The target is S-crystallin from Cannabaceae.

Target sequence: MEFVALYHAVGEEEKEKAAQGVREILRIIEEQALGEKKFLGGDEIGLADLAIGFIAKSIGVIEEIVGVKVLEENEFPRLHNWVKNFKQNPAIKNNLPDPDEMLAYYKKKKEMLVESVTA

Starting binder sequence: SKEKEAKKLIAELARELIKIGVKKKFMKKFLKILEQLKPQLAIQLPESTLKEMEKLVENADDDEEDVFEEAFEIFLKQLL

The two are predicted to dock like this:
């Protein structure tokens, strides 16, 4: 809901409202799921980390497309540190999607959406 | 519990990203990660489940994004 709303946002008011909704969700995850742990799975990467890892990579791409910053280090220091630790795992590091290819894919999808709304 | 509720939020957030769309190539990279982490995920993610996901994605055409959504939903059910 909040991510889809942010990605689809057309105006600055709608964009900022959706971004704030995403930040509230990220705060809950940081405070209540991650806490002081290295990973959501504890000492090692688990299924929750893999679900969020897919999200964390896509967030950065969406931020660039929409022109907002959501996952900021000063607001989410533990999630930011989690991203760094997650990316150091060899399985993650060696299999990250090409960021330019991700950007092109999601940018093209948004362009098609904006055209349908303005038609 | 708080952890259970947080897992539901994580799953819902991940579903939103998949509804935006996912390219076959990106889903294949996710499956490669799961395969390489299989020893540490053995209890959490049964091998039969991983094979089911792999079969769905491999048999789908590039534009069949609803199949990639289905494969990711299978993964999320293991998390919950």
């Amino acid at each position: 809901m909040e991510f889809v709303a942010l990605y689809h946002a057309v105006g600055e008011e709608e964009k900022e409202k959706a971004a704030q909704g995403v930040r509230e969700i990220l705060r809950i995850i940081e405070e209540q799921a991650l806490g002081e742990k290295k990973f959501l799975g504890g000492d090692e990467i688990g299924l929750a980390d893999l679900a969020i890892g897919f999200i964390a990579k896509s967030i950065g791409v969406i931020e660039e497309i929409v022109g907002v910053k959501v996952l900021e280090e000063n607001e989410f220091p533990r999630l930011h540190n989690w991203v760094k630790n997650f990316k150091q795992n060899p399985a993650i590091k060696n299999n990250l999607p090409d960021p330019d290819e991700m950007l092109a894919y999601y940018k093209k999808k948004k362009e098609m959406l904006v055209e349908s709304v303005t038609a | 519990s708080k952890e259970k509720e947080a897992k539901k939020l994580i799953a819902e957030l991940a579903r939103e990203l998949i509804k935006i769309g996912v390219k076959k190539k990106f889903m294949k990279k996710f499956l490669k990660i799961l395969e390489q982490l299989k020893p540490q995920l053995a209890i959490q993610l049964p091998e039969s489940t991983l094979k089911e996901m792999e079969k769905l994605v491999e048999n789908a055409d590039d534009d069949e994004e609803d199949v990639f959504e289905e494969a990711f939903e299978i993964f999320l059910k293991q998390l919950l």

All structures and effects on binding described here are computed predictions that have not been tested by experiment.

## Mutant 1: Glu65 to Arg

The starting binder is the first working design. Its Glu65, replaced here by Arg, hydrogen-bonds to target Tyr105 and forms a salt bridge with target Lys109. If tested, this mutant is expected to come out level with the working design, and it is not kept. Arg65 finds no steady partner, which suggests that the glutamate's polar contacts add little.

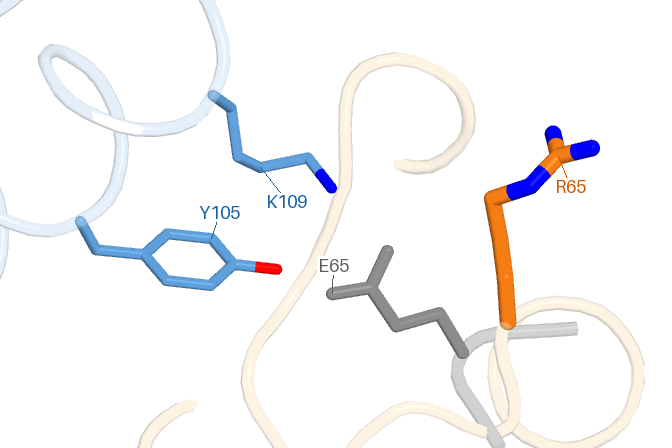
Glu65 to Arg beside target Tyr105 and Lys109, with the old side chain gray, the new one orange and target residues blue. In every panel, a dashed line is a polar contact in that particular model; only those that persist from model to model count as bonds in the text.

## Mutant 2: Ala14 to Leu, Phe26 to Pro, Lys29 to Ala

Binder Ala14 touches target Ile55, Phe26 lies against target Pro97, Glu101, Met102 and Tyr105, and Lys29 meets target Asn95 and Pro97. Predicted affinity is similar, so the working design stands. Pro26 only grazes the target and Ala29 retains just target Pro97, while Leu14 adds target Phe54. The larger leucine may offset the losses, but the effects cannot be separated.

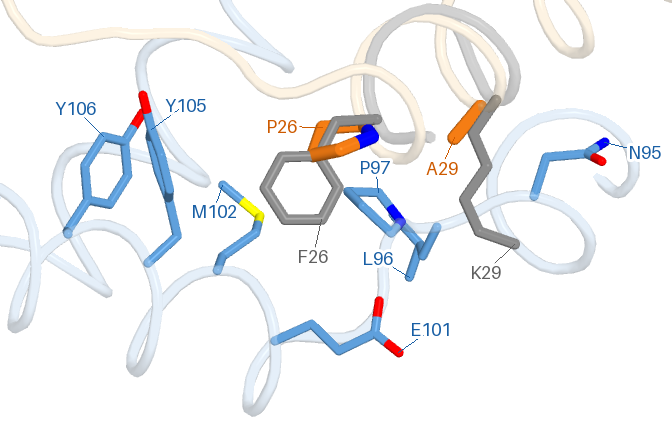
Phe26 to Pro and Lys29 to Ala, with target Asn95, Pro97, Glu101, Met102 and Tyr105.

## Mutant 3: Leu41 to Ile

Leu41, in the binder's second helix, rests against target Gly46, Leu47 and Leu50. The replacement is predicted to be neutral and is set aside. Ile41 reaches only target Leu47, so the other contacts appear dispensable.

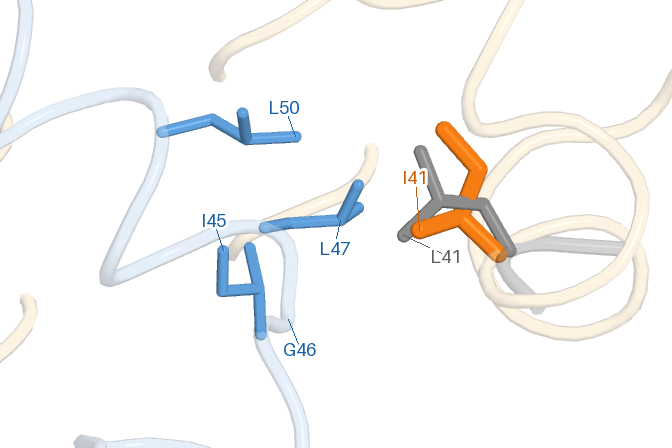
Leu41 to Ile near target Gly46, Leu47 and Leu50.

## Mutant 4: Leu17 to Val, Gln78 to Glu, Leu79 to Ile

Binder Leu17 sits among target Phe3, Phe54, Ile55 and Ser58. In the fourth helix, Gln78 brushes target Leu47, and Leu79 contacts target Leu47 and Ala48. The prediction puts this mutant level with the working design, which stays unchanged. Val17 loses target Ile55, while Glu78 and Ile79 keep the old partners. The hydrophobic contact that remains is probably sufficient.

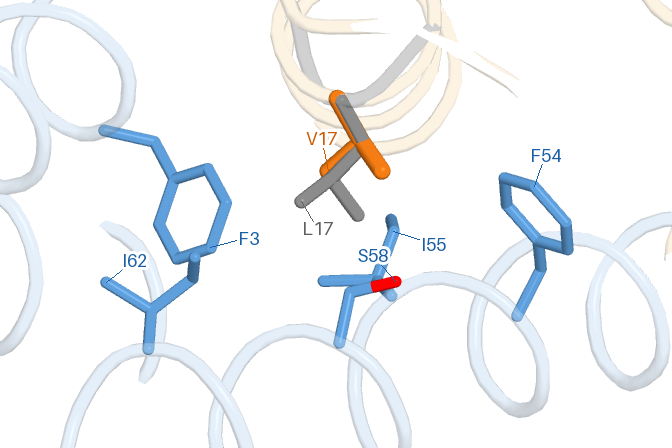
Leu17 to Val among target Phe3, Phe54, Ile55 and Ser58.

## Mutant 5: Glu16 to Leu, Leu34 to Met, Glu65 to Leu

Binder Glu16 hydrogen-bonds to the backbone of target Met1 through Val4. Leu34 lightly touches target Leu50, and Glu65 pairs with target Tyr105 and Lys109. Predicted affinity is far lower, and the mutant is discarded.

No reliable bound arrangement emerges, so the new contacts are unknown. Because position 65 tolerates arginine, suspicion falls on position 16, although no replacement is isolated here. A carboxylate can accept hydrogen bonds from the free backbone NH groups at the start of a target helix, whereas leucine cannot.

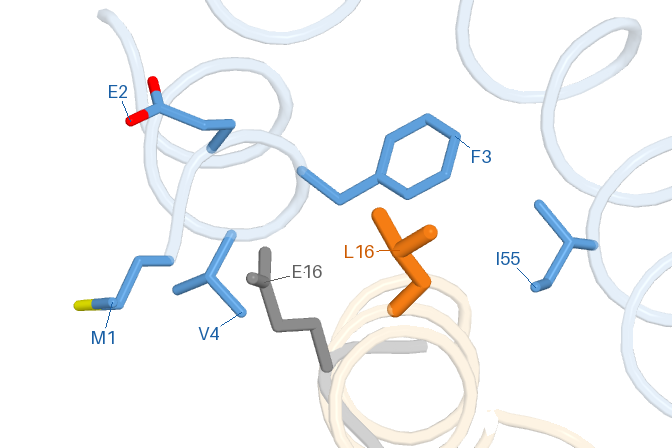
Glu16 to Leu, laid onto the working design's pose, beside target Met1 through Val4.

## Mutant 6: Leu9 to Phe, Gln36 to Tyr, Gln40 to Ile

Binder Leu9 contacts target Ile25 and Ile28. Gln36 touches target Ala91 and hydrogen-bonds to target Asn95, while Gln40 bonds to the backbone of target Ile45. The computed result is a large setback, and nothing is kept. The binder cannot be placed on the target with confidence. The aromatic rings may crowd the interface, and isoleucine cannot make the side-chain hydrogen bond of Gln40.

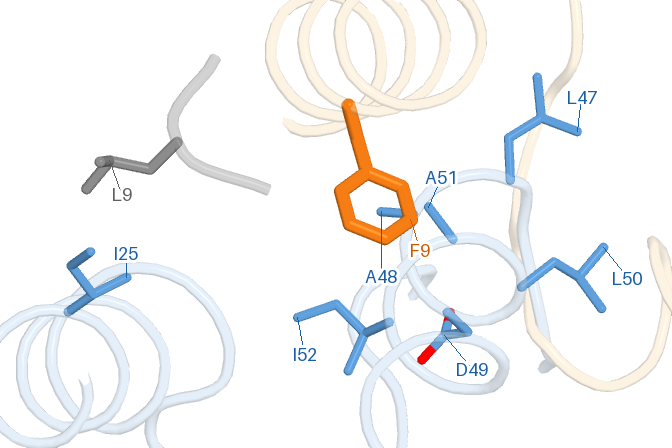
Leu9 to Phe, superimposed on the working design's pose, with target Ile25 and Leu47 through Ile52.

## Mutant 7: Ile20 to Tyr

Ile20 ends the binder's first helix and touches target Val4, Tyr7 and Tyr106. The mutant is expected to match the working design and is not adopted. Tyr20 keeps target Tyr7 and hydrogen-bonds to target His8, but binder Gly21 loses its backbone bond to target Tyr106. Gains and losses plausibly cancel.

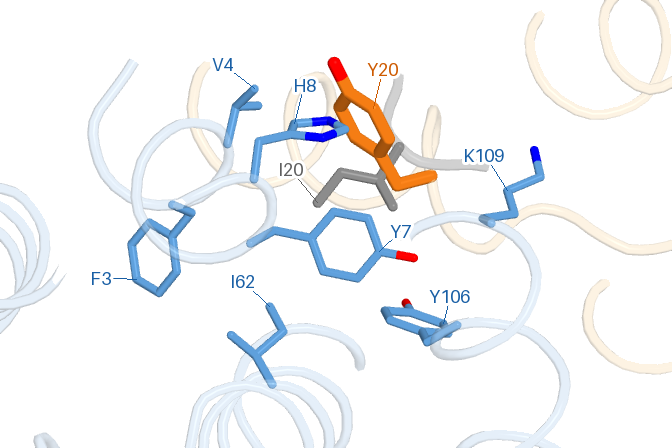
Ile20 to Tyr with target Val4, Tyr7, His8 and Tyr106.

## Mutant 8: Glu65 to Ser

A short polar side chain replaces the binder glutamate that reaches target Tyr105 and Lys109. Modelled affinity is similar, and Glu65 stays. Like arginine, serine makes no lasting target contact, supporting the inference that these bonds gain little over interactions with water.

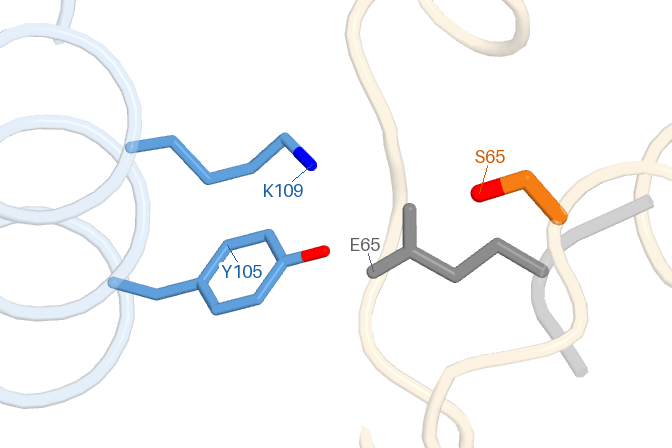
Glu65 to Ser beside target Tyr105 and Lys109.

## Mutant 9: Val22 to Ile

Val22, in a binder loop, touches target Phe54 and hydrogen-bonds through its backbone to target Tyr105. The prediction is a neutral change, so valine remains. Ile22 preserves both interactions, and its extra carbon apparently finds nothing useful to bury.

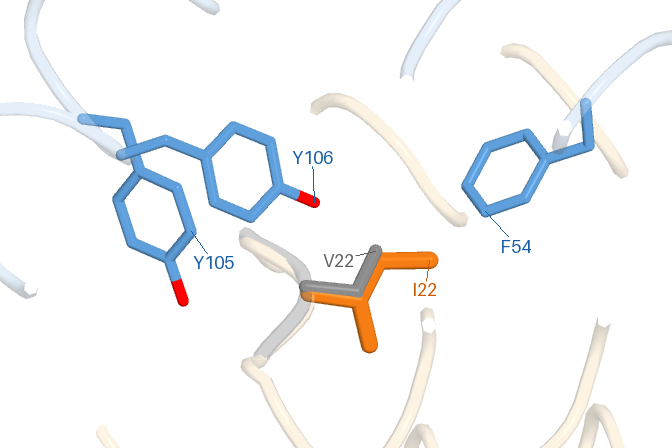
Val22 to Ile near target Phe54, Tyr105 and Tyr106.

## Mutant 10: Lys25 to Arg

Lys25, in the binder's second helix, lies along target Glu101 and forms a salt bridge with it. In a binding test, the mutant is predicted to tie with the working design, which is retained. Arg25 makes the same contacts, so either positive side chain seems to serve.

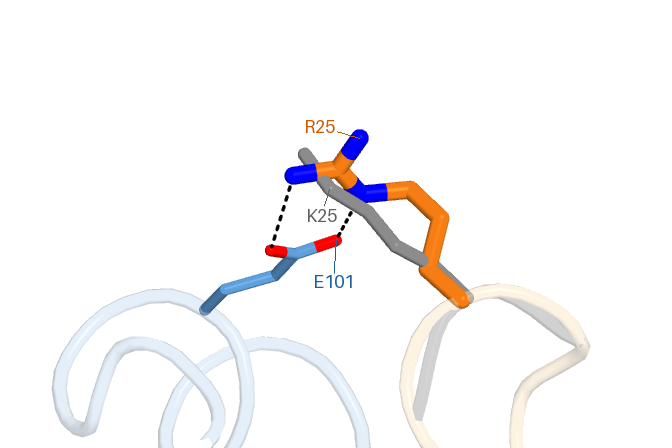
Lys25 to Arg beside target Glu101.

## Mutant 11: Leu45 to Ile

Binder Leu45 lies in a loop and only skims target Leu47. Computed affinity is about the same, and the replacement is left out. Ile45 meets target Leu47 more fully, but losses elsewhere, including the bond from binder Glu16 to target Val4, may cancel the benefit.

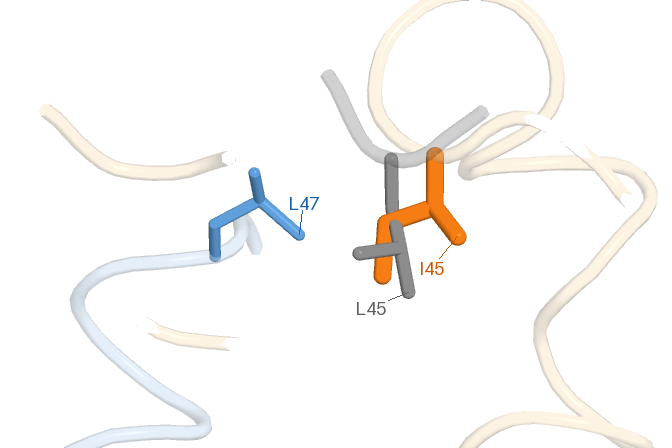
Leu45 to Ile next to target Leu47.

## Mutant 12: Glu16 to Lys, Lys29 to Phe, Leu79 to Ala

Binder Glu16 bonds to the target's N-terminal backbone, Lys29 touches target Asn95 and Pro97, and Leu79 touches target Leu47 and Ala48. The combination is a predicted setback and is dropped.

On the target, Lys16 now touches only Met1, Phe29 only Pro97, and Ala79 only Leu47. The loss of the backbone hydrogen bonds is a likely cause, consistent with mutant 5, although the other replacements may contribute.

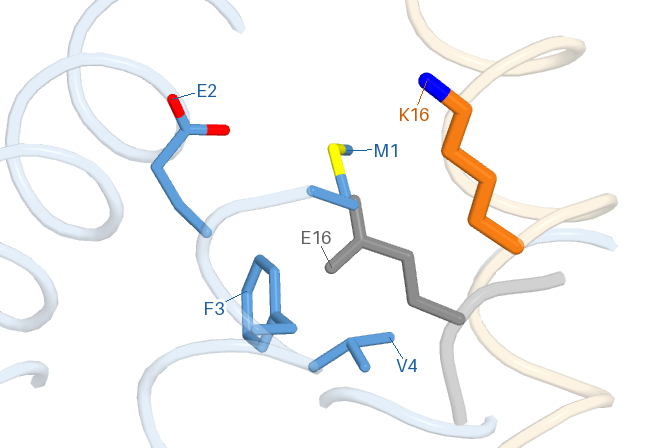
Glu16 to Lys beside target Met1, Glu2, Phe3 and Val4.

## Mutant 13: Phe30 to Val, Lys32 to Met, Gln40 to Lys

Along the binder's second helix, Phe30 covers target Leu50 and Phe54, Lys32 touches target Asn95, and Gln40 bonds to the backbone of target Ile45. This mutant is expected to fall far behind the working design and is rejected.

Val30 loses target Leu50, Met32 keeps target Asn95, and Lys40 gives up the hydrogen bond for a glancing contact with target Glu44. Both reduced hydrophobic burial and the missing bond could matter. Mutant 6 also removes Gln40, but neither mutant isolates it.

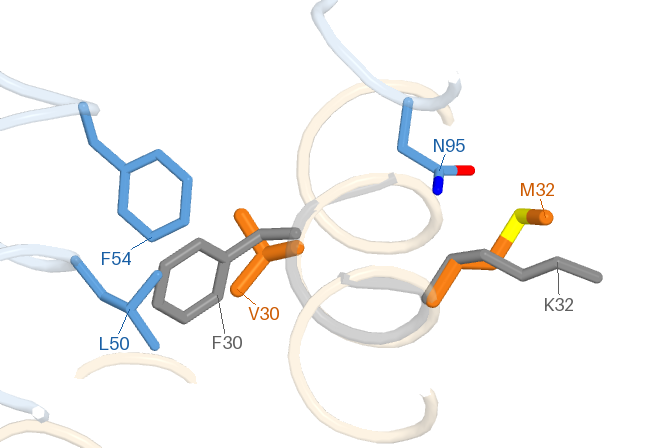
Phe30 to Val and Lys32 to Met, with target Leu50, Phe54 and Asn95.

## Mutant 14: Ala6 to Gly, Glu12 to Lys, Phe26 to Trp

Binder Ala6 contacts target Ala33, Glu12 just reaches target Met1, and Phe26 lies against target Pro97, Glu101, Met102 and Tyr105. Predicted affinity is higher, and all three replacements enter the working design.

Lys12 forms a salt bridge with target Glu2, and Trp26 keeps the old ring's partners while adding target Tyr106. Gly6 has little contact with target Ala33. The new charge pair and the broader ring are both plausible sources of the gain, but their shares are unknown.

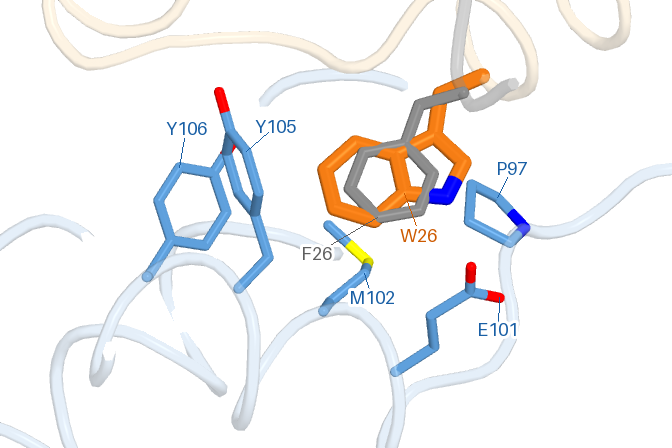
Phe26 to Trp among target Pro97, Glu101, Met102, Tyr105 and Tyr106.

## Mutant 15: Leu17 to Val

In the new working design, binder Leu17 still contacts target Phe3, Phe54, Ile55 and Ser58. Valine is a predicted improvement and is carried forward.

Val17 touches only target Phe3 and Ile55, while binder Lys19 gains target Met1. These contacts do not readily explain the gain. The same replacement is part of the neutral mutant 4, so its effect may depend on the surrounding sequence or be masked there by the accompanying replacements.

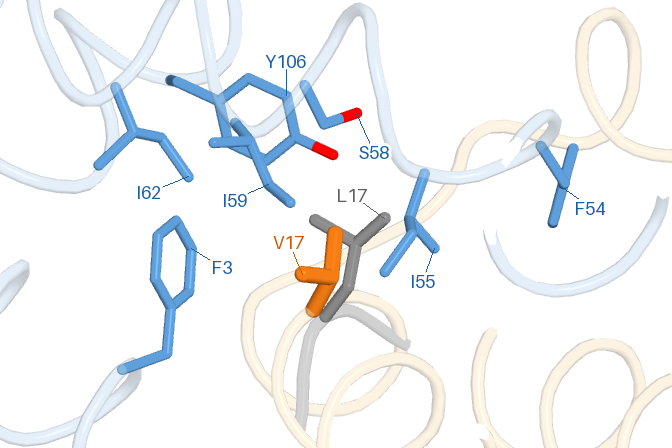
Leu17 to Val with target Phe3, Phe54, Ile55 and Ser58.

## Mutant 16: Lys29 to Gln

Binder Lys29 now runs along target loop residues Asn95, Leu96 and Pro97. The mutant is predicted to come out level with the working design, so lysine stays. Gln29 keeps target Asn95 and hydrogen-bonds to the backbone of target Leu96 but loses target Pro97, apparently an even trade.

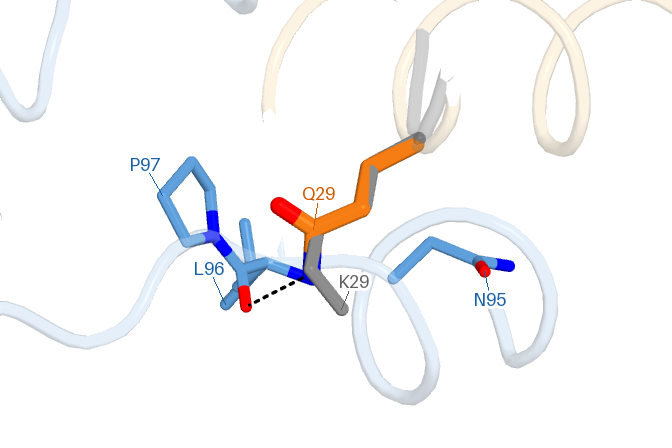
Lys29 to Gln beside target Asn95, Leu96 and Pro97.

## What the target asks of a binder

The best design by prediction is mutant 15, which carries Ala6 to Gly, Glu12 to Lys, Leu17 to Val and Phe26 to Trp.

Final binder sequence: SKEKEGKKLIAKLAREVIKIGVKKKWMKKFLKILEQLKPQLAIQLPESTLKEMEKLVENADDDEEDVFEEAFEIFLKQLL

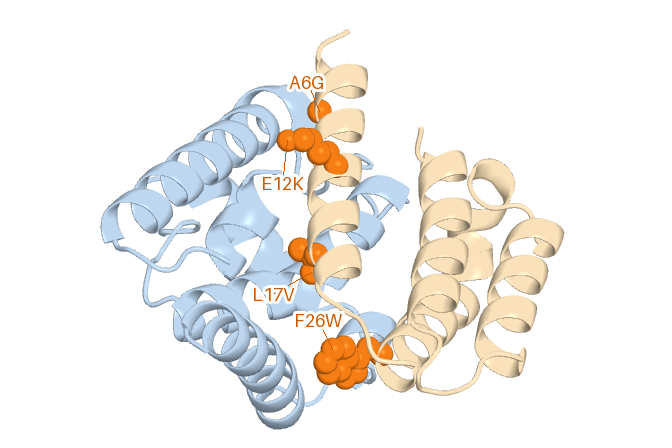
The final complex, with the target pale blue, the binder pale orange and side chains that differ from the start shown as orange spheres.

The predictions favor a hydrophobic binder face flanked by hydrogen bonds to the target backbone. On that face, Val17 meets target Phe3 and Ile55, Phe30 covers target Leu50 and Phe54, and Leu41, Phe75 and Leu79 gather around target Leu47. The favored polar anchors are Glu16, at the start of the target's first helix, and Gln40, at the backbone of target Ile45. A large aromatic at binder position 26 and a positive charge at 12 are favored as a set with Gly6.

Binder position 65 tolerates arginine or serine, 20 accepts tyrosine and 29 glutamine, and conservative replacements at 22, 25, 41 and 45 change little. The predictions argue against combinations that remove Glu16 or Gln40, including those that also shrink Phe30 or put aromatic rings at binder positions 9 and 36.